# Mutating an antibody against a phage helix-turn-helix protein

The starting design is an antibody Fv facing a helix-turn-helix DNA-binding protein from Caudoviricetes, the tailed bacteriophages. Every structure and binding effect described here is a computational prediction rather than a measurement.

Target, possibly a single domain: MKPSAVLTPEGLDSLITTQEAAALCGVSAATIRTWANRGYVDTQGVGRRLEPKGRDRQGRNLYLLLDVAKAENATRMRRARRV

Starting design: VH: QVQLPESGPRLVKPSETLSLTCSVSGESIDDKFYLWTWIRQHPGKGLEWIGNIDYNGDTDYSPSLKTRLTISIDTSKNQFYLRLNSATAADTAVYYCARIDEFMDPGGDPAAVIDVWGQGTTVTVSS VL: DIVMTQSPLSLPVTPGEPASISCRSSQSLLDTLGNNHLDWYLQKPGQSPQLLIYLASKRYSGVPDRFSGSGSGTYFTLKISRVEAEDVGVYYCMQVLDDTFTFGQGTKVEIK

Modelled complex:
């Protein structure tokens, strides 16, 4: 499921915090941080990391919404194949 | 062998600030894989989560304590801290510092667990 | 925030018999990827708590197989298939779905 941030002026180019990514994907913040810090396997079987694209005024990491959506989709598809 | 001793005053007067230090040994606190957390346990009662801080200093606080609460980190000293302003008798508890491990389990599922606990320190808020 | 409610609060047991503890959350702990963000801890007398179960049903390393977790969404169960004397203490569920965490109030397991 794609995050609702598609409705912003930036769409999939939006920069979002860990907490915003978690809310939009419907996952825990730990899940987002794990994709960033430990990685995930993409749909082609390649290890990837969710790389931050900047920081906000409080110093929190910001992620590209498109990159978050890719990590979510890849993880969801890998989990579906296990069943 | 990571250890998380808690330290600070054991007796705090009402209205004053409760302040504790967690001194991390056996591992660097400047570590992206972990959250550093405070948890307390009131006499004869259960565990209460207080808040988390990560290596960048980003915090999450219990809503019930948020207005009085500050958690901070000093990576150069390998320590993180608890400050709870305007202490009352209701803040009397055993205080634990702990480490949350955010990991990918063997099945590929992201998880968060408290894997290391301090020994706990009793703080009494009394006249 | 998410409220966690345990039942029973006190559970006297006879060694060798099974035990069951429930935990109910005020909101679903099931994420969109199918993970339930619910952990179980045991605090033995005089000790700091120790992890038993993560993601509702997965045993942490070193935890005996007599401990099992199940459930999804808002209702979760920890079972001990054959209680041993060393299993006494207070059991806590904890939600780790949100950016704030919440413990249940605890279930004290003690020998009859």
């Amino acid at each position: 499921m794609k995050p609702s941030a598609v409705l912003t002026p930036e769409g999939l180019d939006s920069l979002i915090t860990t907490q915003e990514a978690a809310a939009l994907c419907g996952v825990s913040a730990a899940t987002i941080r794990t994709w960033a810090n430990r990685g995930y396997v993409d749909t082609q079987g390649v290890g990837r990391r969710l790389e931050p694209k900047g920081r906000d005024r409080q110093g929190r990491n910001l992620y590209l919404l498109l990159d978050v959506a890719k990590a979510e989709n890849a993880t969801r598809m890998r989990r579906a194949r296990r069943v | 062998q990571v250890q998380l001793p808690e330290s600070g005053p054991r007796l705090v007067k009402p209205s004053e600030t409760l302040s504790l230090t967690c001194s991390v040994s056996g591992e660097s606190i400047d570590d992206k894989f972990y959250l550093w957390t405070w948890i307390r346990q009131h006499p004869g009662k259960g565990l209460e989560w207080i808040g988390n801080i990560d290596y960048n200093g980003d915090t999450d606080y219990s809503p019930s304590l948020k207005t009085r609460l500050t958690i901070s980190i000093d990576t150069s000293k390998n320590q993180f801290y608890l400050r709870l302003n305007s202490a009352t008798a209701a803040d009397t508890a055993v205080y634990y510092c702990a480490r949350i491990d955010e990991f990918m389990d063997p099945g590929g599922d992201p998880a968060a667990v408290i894997d290391v606990w301090g020994q706990g320190t009793t703080v009494t808020v009394s006249s | 925030d998410i409220v966690m409610t345990q039942s029973p609060l006190s559970l006297p047991v006879t060694p060798g018999e099974p035990a069951s503890i429930s935990c109910r959350s005020s909101q679903s702990l099931l994420d969109t990827l199918g993970n339930n963000h619910l952990d179980w801890y045991l605090q033995k007398p005089g000790q700091s708590p120790q992890l038993l179960i993560y993601l509702a049903s997965k045993r942490y390393s070193g935890v005996p197989d007599r401990f099992s977790g199940s459930g999804s969404g808002t209702y979760f169960t920890l079972k001990i298939s054959r209680v041993e004397a060393e299993d006494v203490g207070v059991y806590y569920c904890m939600q780790v779905l949100d950016d704030t965490f919440t413990f249940g109030q605890g279930t004290k397991v003690e020998i009859k």

Antibody residues are marked heavy or light and numbered sequentially along each chain. CDR-H3 lies along the target helix carrying A30, R33, T34 and R38, and reaches target R79 and R82. CDR-H1 meets target N37 and R38, while CDR-H2 touches target R60. CDR-L1 sits between the target's G26–S28 loop and the helix bearing T75 and R76, with CDR-L3 alongside.

Each round mutates the working design, the best so far, and is compared with it.

## 1. Heavy E102I and G108L

In CDR-H3, heavy E102 rests against target A30, forms a salt bridge with R33 and hydrogen-bonds to R38 through its backbone. The backbone of heavy G108 bonds to target R78.

The predicted verdict is greatly reduced binding, and the pair is dropped. Heavy I102 keeps the other contacts but cannot form the salt bridge. Heavy L108 loses target R78 and only grazes R82. Either loss could be responsible.

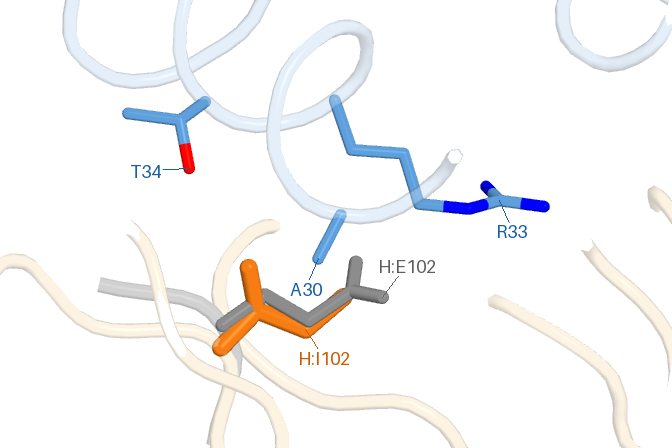
Heavy E102I near target A30, R33 and T34, with the old side chain gray, the new one orange and target residues blue. In every panel, a dashed line is a polar contact in that particular model; the description keeps to bonds found in a majority of the models.

## 2. Heavy K32N and E102D

Heavy K32 in CDR-H1 contacts target N37 and lies near the like-charged R49. Heavy E102, the partner of target R33, is shortened.

The computed binding outlook is negative, so neither is kept. Heavy N32 retains target N37 without the repulsion. Heavy D102 keeps the salt bridge but leaves target A30, suggesting that reach matters as well as charge.

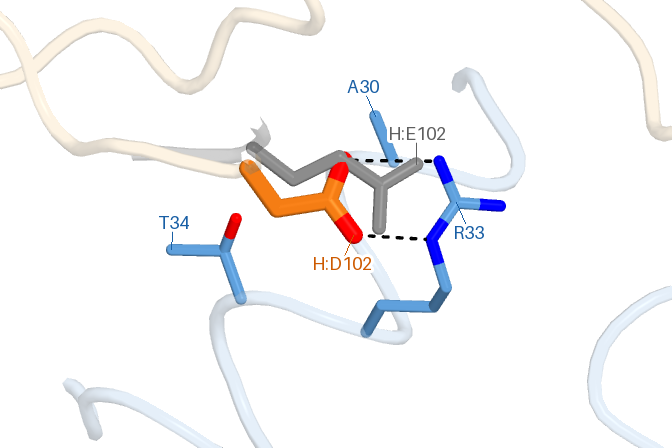
Heavy E102D beside target A30, R33 and T34.

## 3. Light L33I and D99E

Light L33 in CDR-L1 nestles among target V27, W35, T75 and R76, with a backbone hydrogen bond to R79. Light D99 in CDR-L3 touches target Q19.

In the model, the pair seems to leave affinity intact, and the working design stands. Light I33 fills the same site, touching target R79 without the hydrogen bond, and light E99 still meets target Q19. Both mutations preserve side-chain character, which may explain the tolerance.

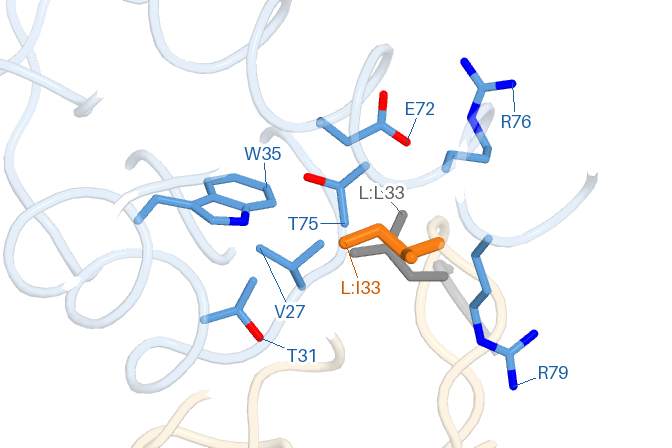
Light L33I among target V27, W35, T75, R76 and R79.

## 4. Heavy F103I and M104Q

In CDR-H3, heavy F103 leans on target R38 and heavy M104 on target T34.

The predicted takeaway is that binding holds steady, and neither is adopted. Heavy I103 only brushes target T34 and R38, while heavy Q104 keeps the T34 contact. The aromatic ring and the sulfur both appear dispensable.

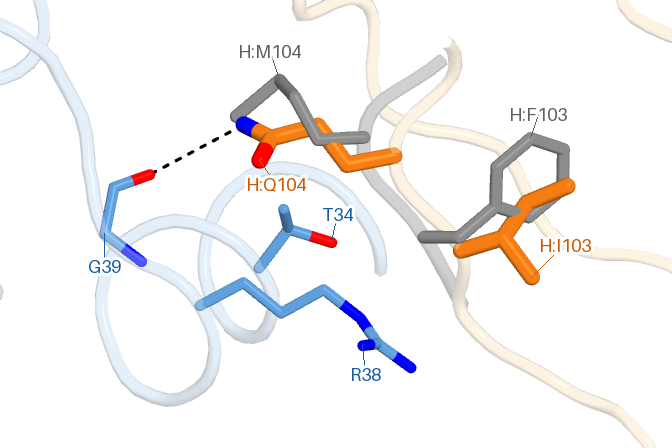
Heavy F103I and M104Q near target T34, R38 and G39.

## 5. Heavy G107D and P110A

Farther along CDR-H3, the backbone of heavy G107 hydrogen-bonds to target R78 and R82. Heavy P110 lies against target T31 and T34.

The computed verdict is improved binding, and both enter the working design. Heavy D107 keeps only the bond to target R82, heavy A110 keeps both threonine contacts, and light L33 loses target W35. These contacts do not explain the gain. Extra negative charge near the target's arginines may help, although no new salt bridge appears.

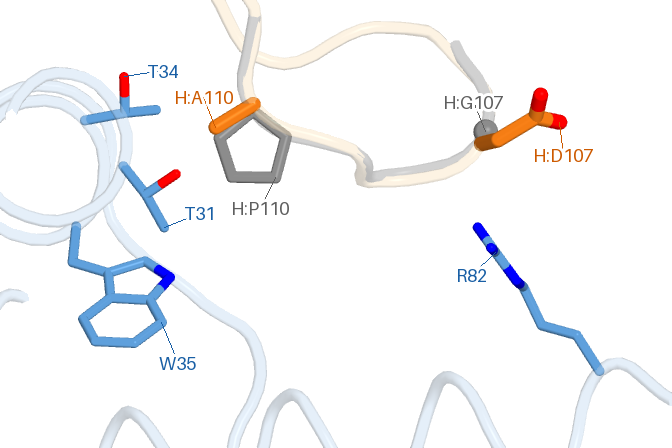
Heavy G107D and P110A with target T31, T34, W35 and R82.

## 6. Heavy F33D and E102D

Heavy F33 in CDR-H1 covers target N37 and R38. Heavy E102 spans target A30 and R33.

The predicted outlook is strongly negative, and the pair is discarded. Heavy D33 gains a salt bridge to target R38 but leaves N37, and heavy D102 again loses target A30. The new ion pair apparently cannot replace the packing of the larger side chains.

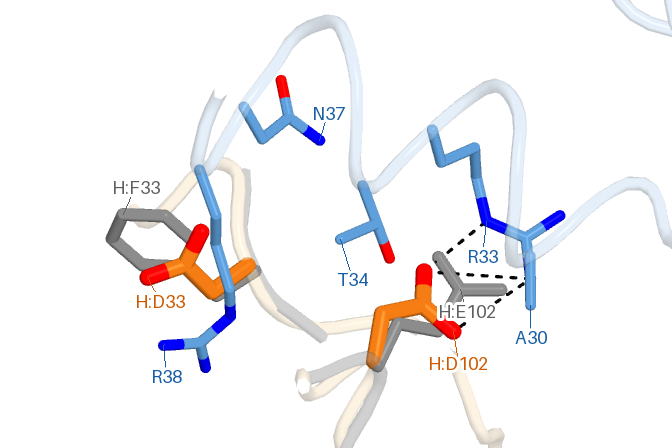
Heavy F33D and E102D with target A30, R33, N37 and R38.

## 7. Heavy F103R and light D31A

In the working design, heavy F103 only skims target T34 and R38. Light D31 in CDR-L1 sits against target V27.

The pair seems to diminish predicted affinity sharply and is set aside. The complex cannot be modelled with confidence, so its contacts are unknown. An arginine near target R38 could be repelled, or removing the aspartate could unsettle CDR-L1.

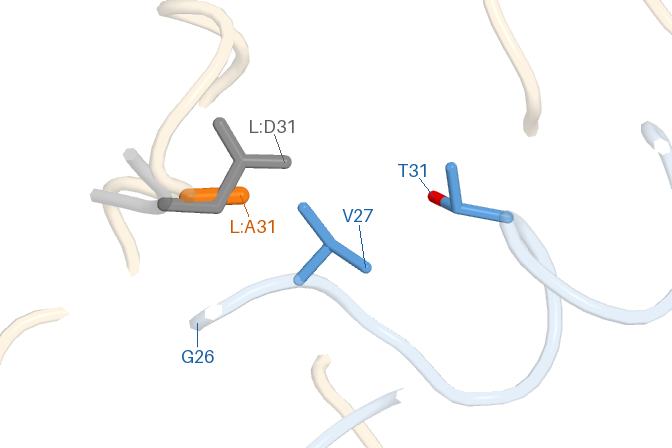
Light D31A overlaid on the working design's pose, near target G26, V27 and T31.

## 8. Heavy F103L and light D31P

The same positions change: heavy F103 at the fringe of target T34 and R38, and light D31 against target V27.

Here the computed takeaway is that binding deteriorates badly, and neither is kept. Again no reliable pose emerges. Leucine brings no charge conflict, so suspicion falls on the shared loss of light D31.

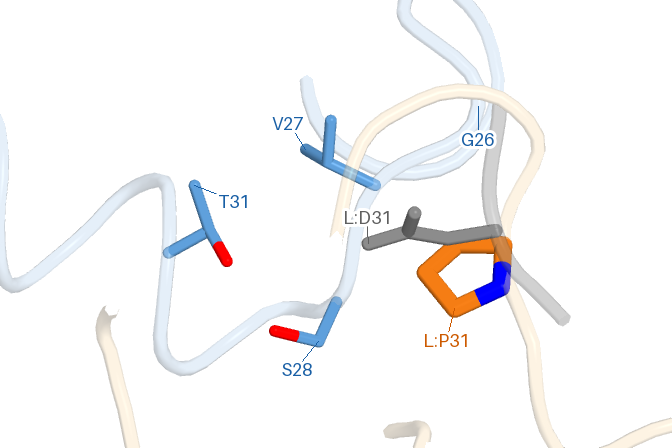
Light D31P near target G26, V27, S28 and T31.

## 9. Heavy D58I and F103L

Heavy D58 in CDR-H2 touches target R60 without forming a salt bridge. Heavy F103 has only its glancing contact with target T34 and R38.

The verdict is improved predicted binding, and both are carried forward. Heavy I58 covers target G59 as well as R60, while heavy L103 remains peripheral. Broader nonpolar contact with this target strand is the likelier cause, though it is not isolated. Since leucine is tolerated here, light D31P is the probable problem in round 8.

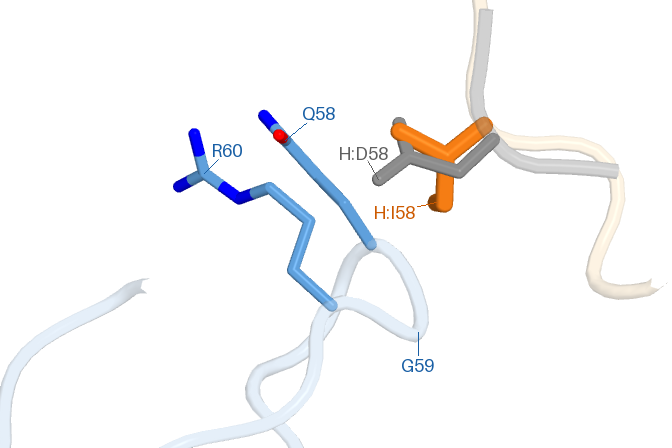
Heavy D58I against target Q58, G59 and R60.

## 10. Heavy F33D and E102D

This pair returns on the updated working design, where heavy F33 still covers target N37 and R38, and heavy E102 meets target A30 and R33.

The modelled outlook is negative, and the pair is dropped. Heavy D102 keeps the glutamate's contacts this time, while heavy D33 trades its packing for a salt bridge to target R38. That points toward the lost ring, without clearing the shorter acid.

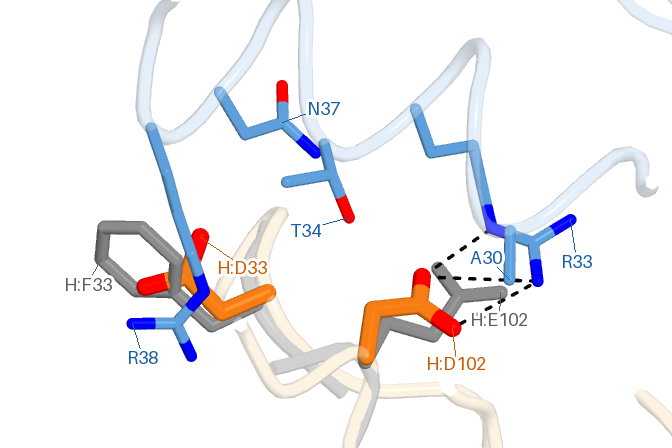
Heavy F33D and E102D near target A30, R33, N37 and R38.

## 11. Heavy L103Y and D109E

Heavy L103 brushes target T34 and R38. Heavy D109 in CDR-H3 forms salt bridges with target R79 and R82.

These mutations seem to diminish computed affinity and are not retained. Heavy Y103 stays peripheral and heavy E109 keeps the salt bridges, so the contacts offer no explanation. The longer, more flexible acid may be harder to hold in place.

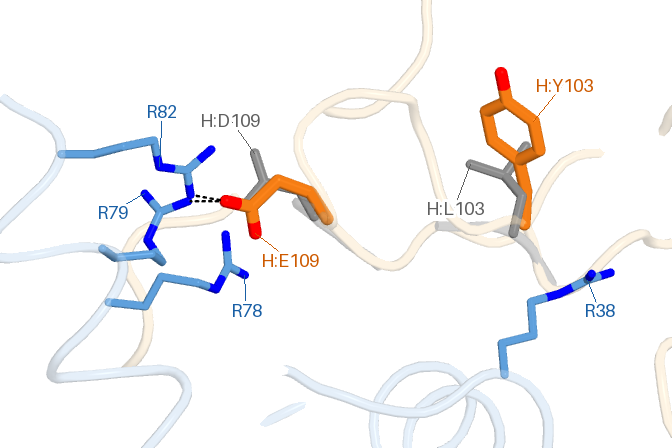
Heavy L103Y and D109E with target R38, R78, R79 and R82.

## 12. Heavy I58D and light L33G

Heavy I58, lying over target G59 and R60, reverts to aspartate. Light L33 fills the space among target V27, T75 and R76.

The takeaway is a large predicted deterioration in binding, and the working design stays. Heavy D58 loses target G59, and light G33 keeps only its backbone bond to target R79. Both remove nonpolar contact, which probably accounts for the drop.

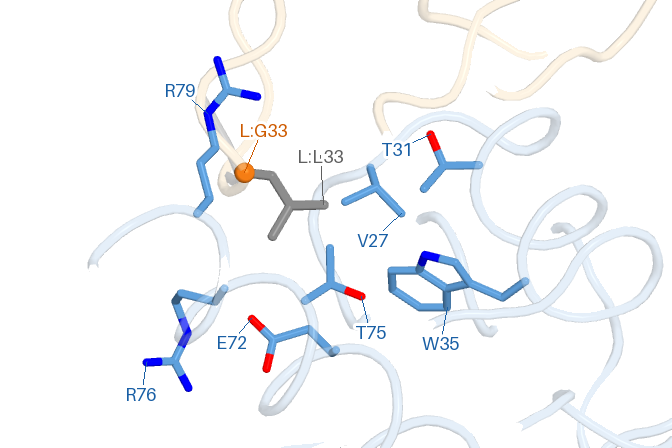
Light L33G among target V27, W35, T75, R76 and R79.

## 13. Light D31Y and L97H

Light D31 touches target V27, and light L97 in CDR-L3 rests on neighboring target S28.

The computed verdict is greatly reduced binding, so both are discarded. Light Y31 reaches target V27 and S28, but light H97 finds no stable contact. The antibody shifts, with light N35 losing target R79 and light D99 pairing with target R33. The bulky tyrosine may crowd the target loop, though the histidine could also contribute.

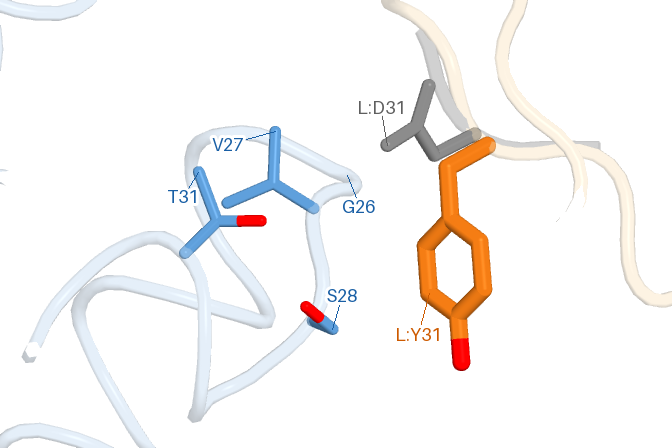
Light D31Y beside target G26, V27, S28 and T31.

## 14. Heavy A110P and light N35D

Heavy A110, against target T31 and T34, returns to proline. Light N35 in CDR-L1 hydrogen-bonds to target R79.

The predicted outlook is neutral, and neither is adopted. Proline keeps the threonine contacts. Light D35 forms a salt bridge with target R79, but light G34 loses its backbone bond there, perhaps cancelling the benefit. The result hints that heavy G107D mattered more in round 5, unless these mutations offset each other.

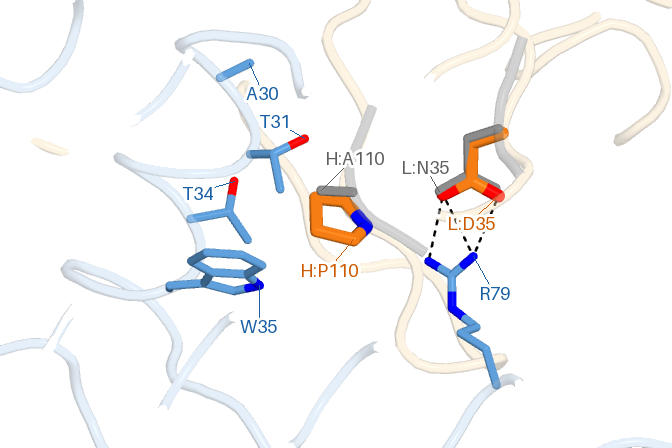
Heavy A110P and light N35D with target T31, T34 and R79.

## 15. Light L97I and D99S

In CDR-L3, light L97 contacts target S28, while light D99 now only grazes target Q19 and A29.

The pair seems to leave modelled affinity intact, and the working design is unchanged. Light I97 brushes target S28 and A29, and light S99 brushes target Q19. This edge of the interface probably contributes little.

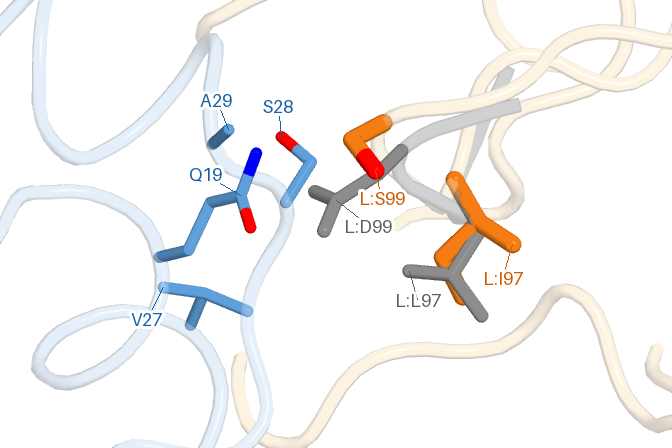
Light L97I and D99S near target Q19, S28 and A29.

## 16. Heavy E102I and A110G

Heavy E102 holds its salt bridge to target R33, and heavy A110 sits against target T31 and T34.

The predicted takeaway is that binding deteriorates severely, and neither is kept. Heavy I102 loses the salt bridge, and heavy G110 exchanges its packing for a backbone bond to target T31. Heavy D107 and D109 also lose their polar bonds to target R82. The echo of round 1 implicates the missing glutamate, though glycine may loosen the loop too.

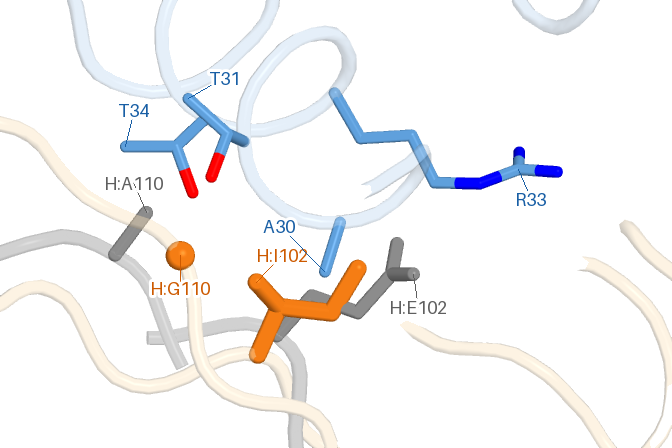
Heavy E102I and A110G with target A30, T31, R33 and T34.

## The final design

The best design comes from round 9 and carries heavy D58I, F103L, G107D and P110A. It is predicted to bind far better than the starting design, with a confidently modelled interface.

Final design: VH: QVQLPESGPRLVKPSETLSLTCSVSGESIDDKFYLWTWIRQHPGKGLEWIGNIDYNGITDYSPSLKTRLTISIDTSKNQFYLRLNSATAADTAVYYCARIDELMDPDGDAAAVIDVWGQGTTVTVSS VL: DIVMTQSPLSLPVTPGEPASISCRSSQSLLDTLGNNHLDWYLQKPGQSPQLLIYLASKRYSGVPDRFSGSGSGTYFTLKISRVEAEDVGVYYCMQVLDDTFTFGQGTKVEIK

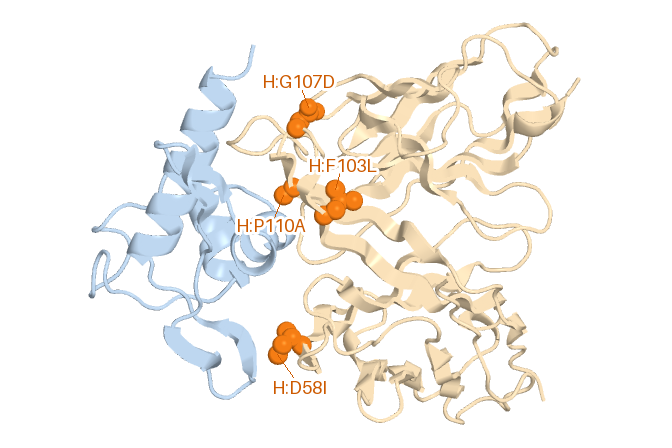
The whole final complex, with the target pale blue, the antibody pale orange and side chains differing from the start as orange spheres.

## What this target wants

The predictions favor well-placed acids facing the target's arginines: glutamate at heavy 102 for R33, and aspartate at heavy 109 for R79 and R82. Aspartate at heavy 107 may add to this. Heavy D101 also pairs with target R38, but is never varied.

They favor nonpolar contact too: phenylalanine at heavy 33 over target N37 and R38, isoleucine at heavy 58 over target G59 and R60, and leucine or isoleucine at light 33 among target V27, T75 and R76. Alanine or proline at heavy 110 suits target T31 and T34. Light 31, beside target V27, appears to need its aspartate, while heavy 104 and light 99 look permissive.

Because mutations come in pairs, these assignments remain inferences. The predictions argue against replacing heavy E102 or light D31, and against reducing light 33 or heavy 110 to glycine. They also discourage trading a well-packed hydrophobic side chain for an acid simply because a target arginine is nearby.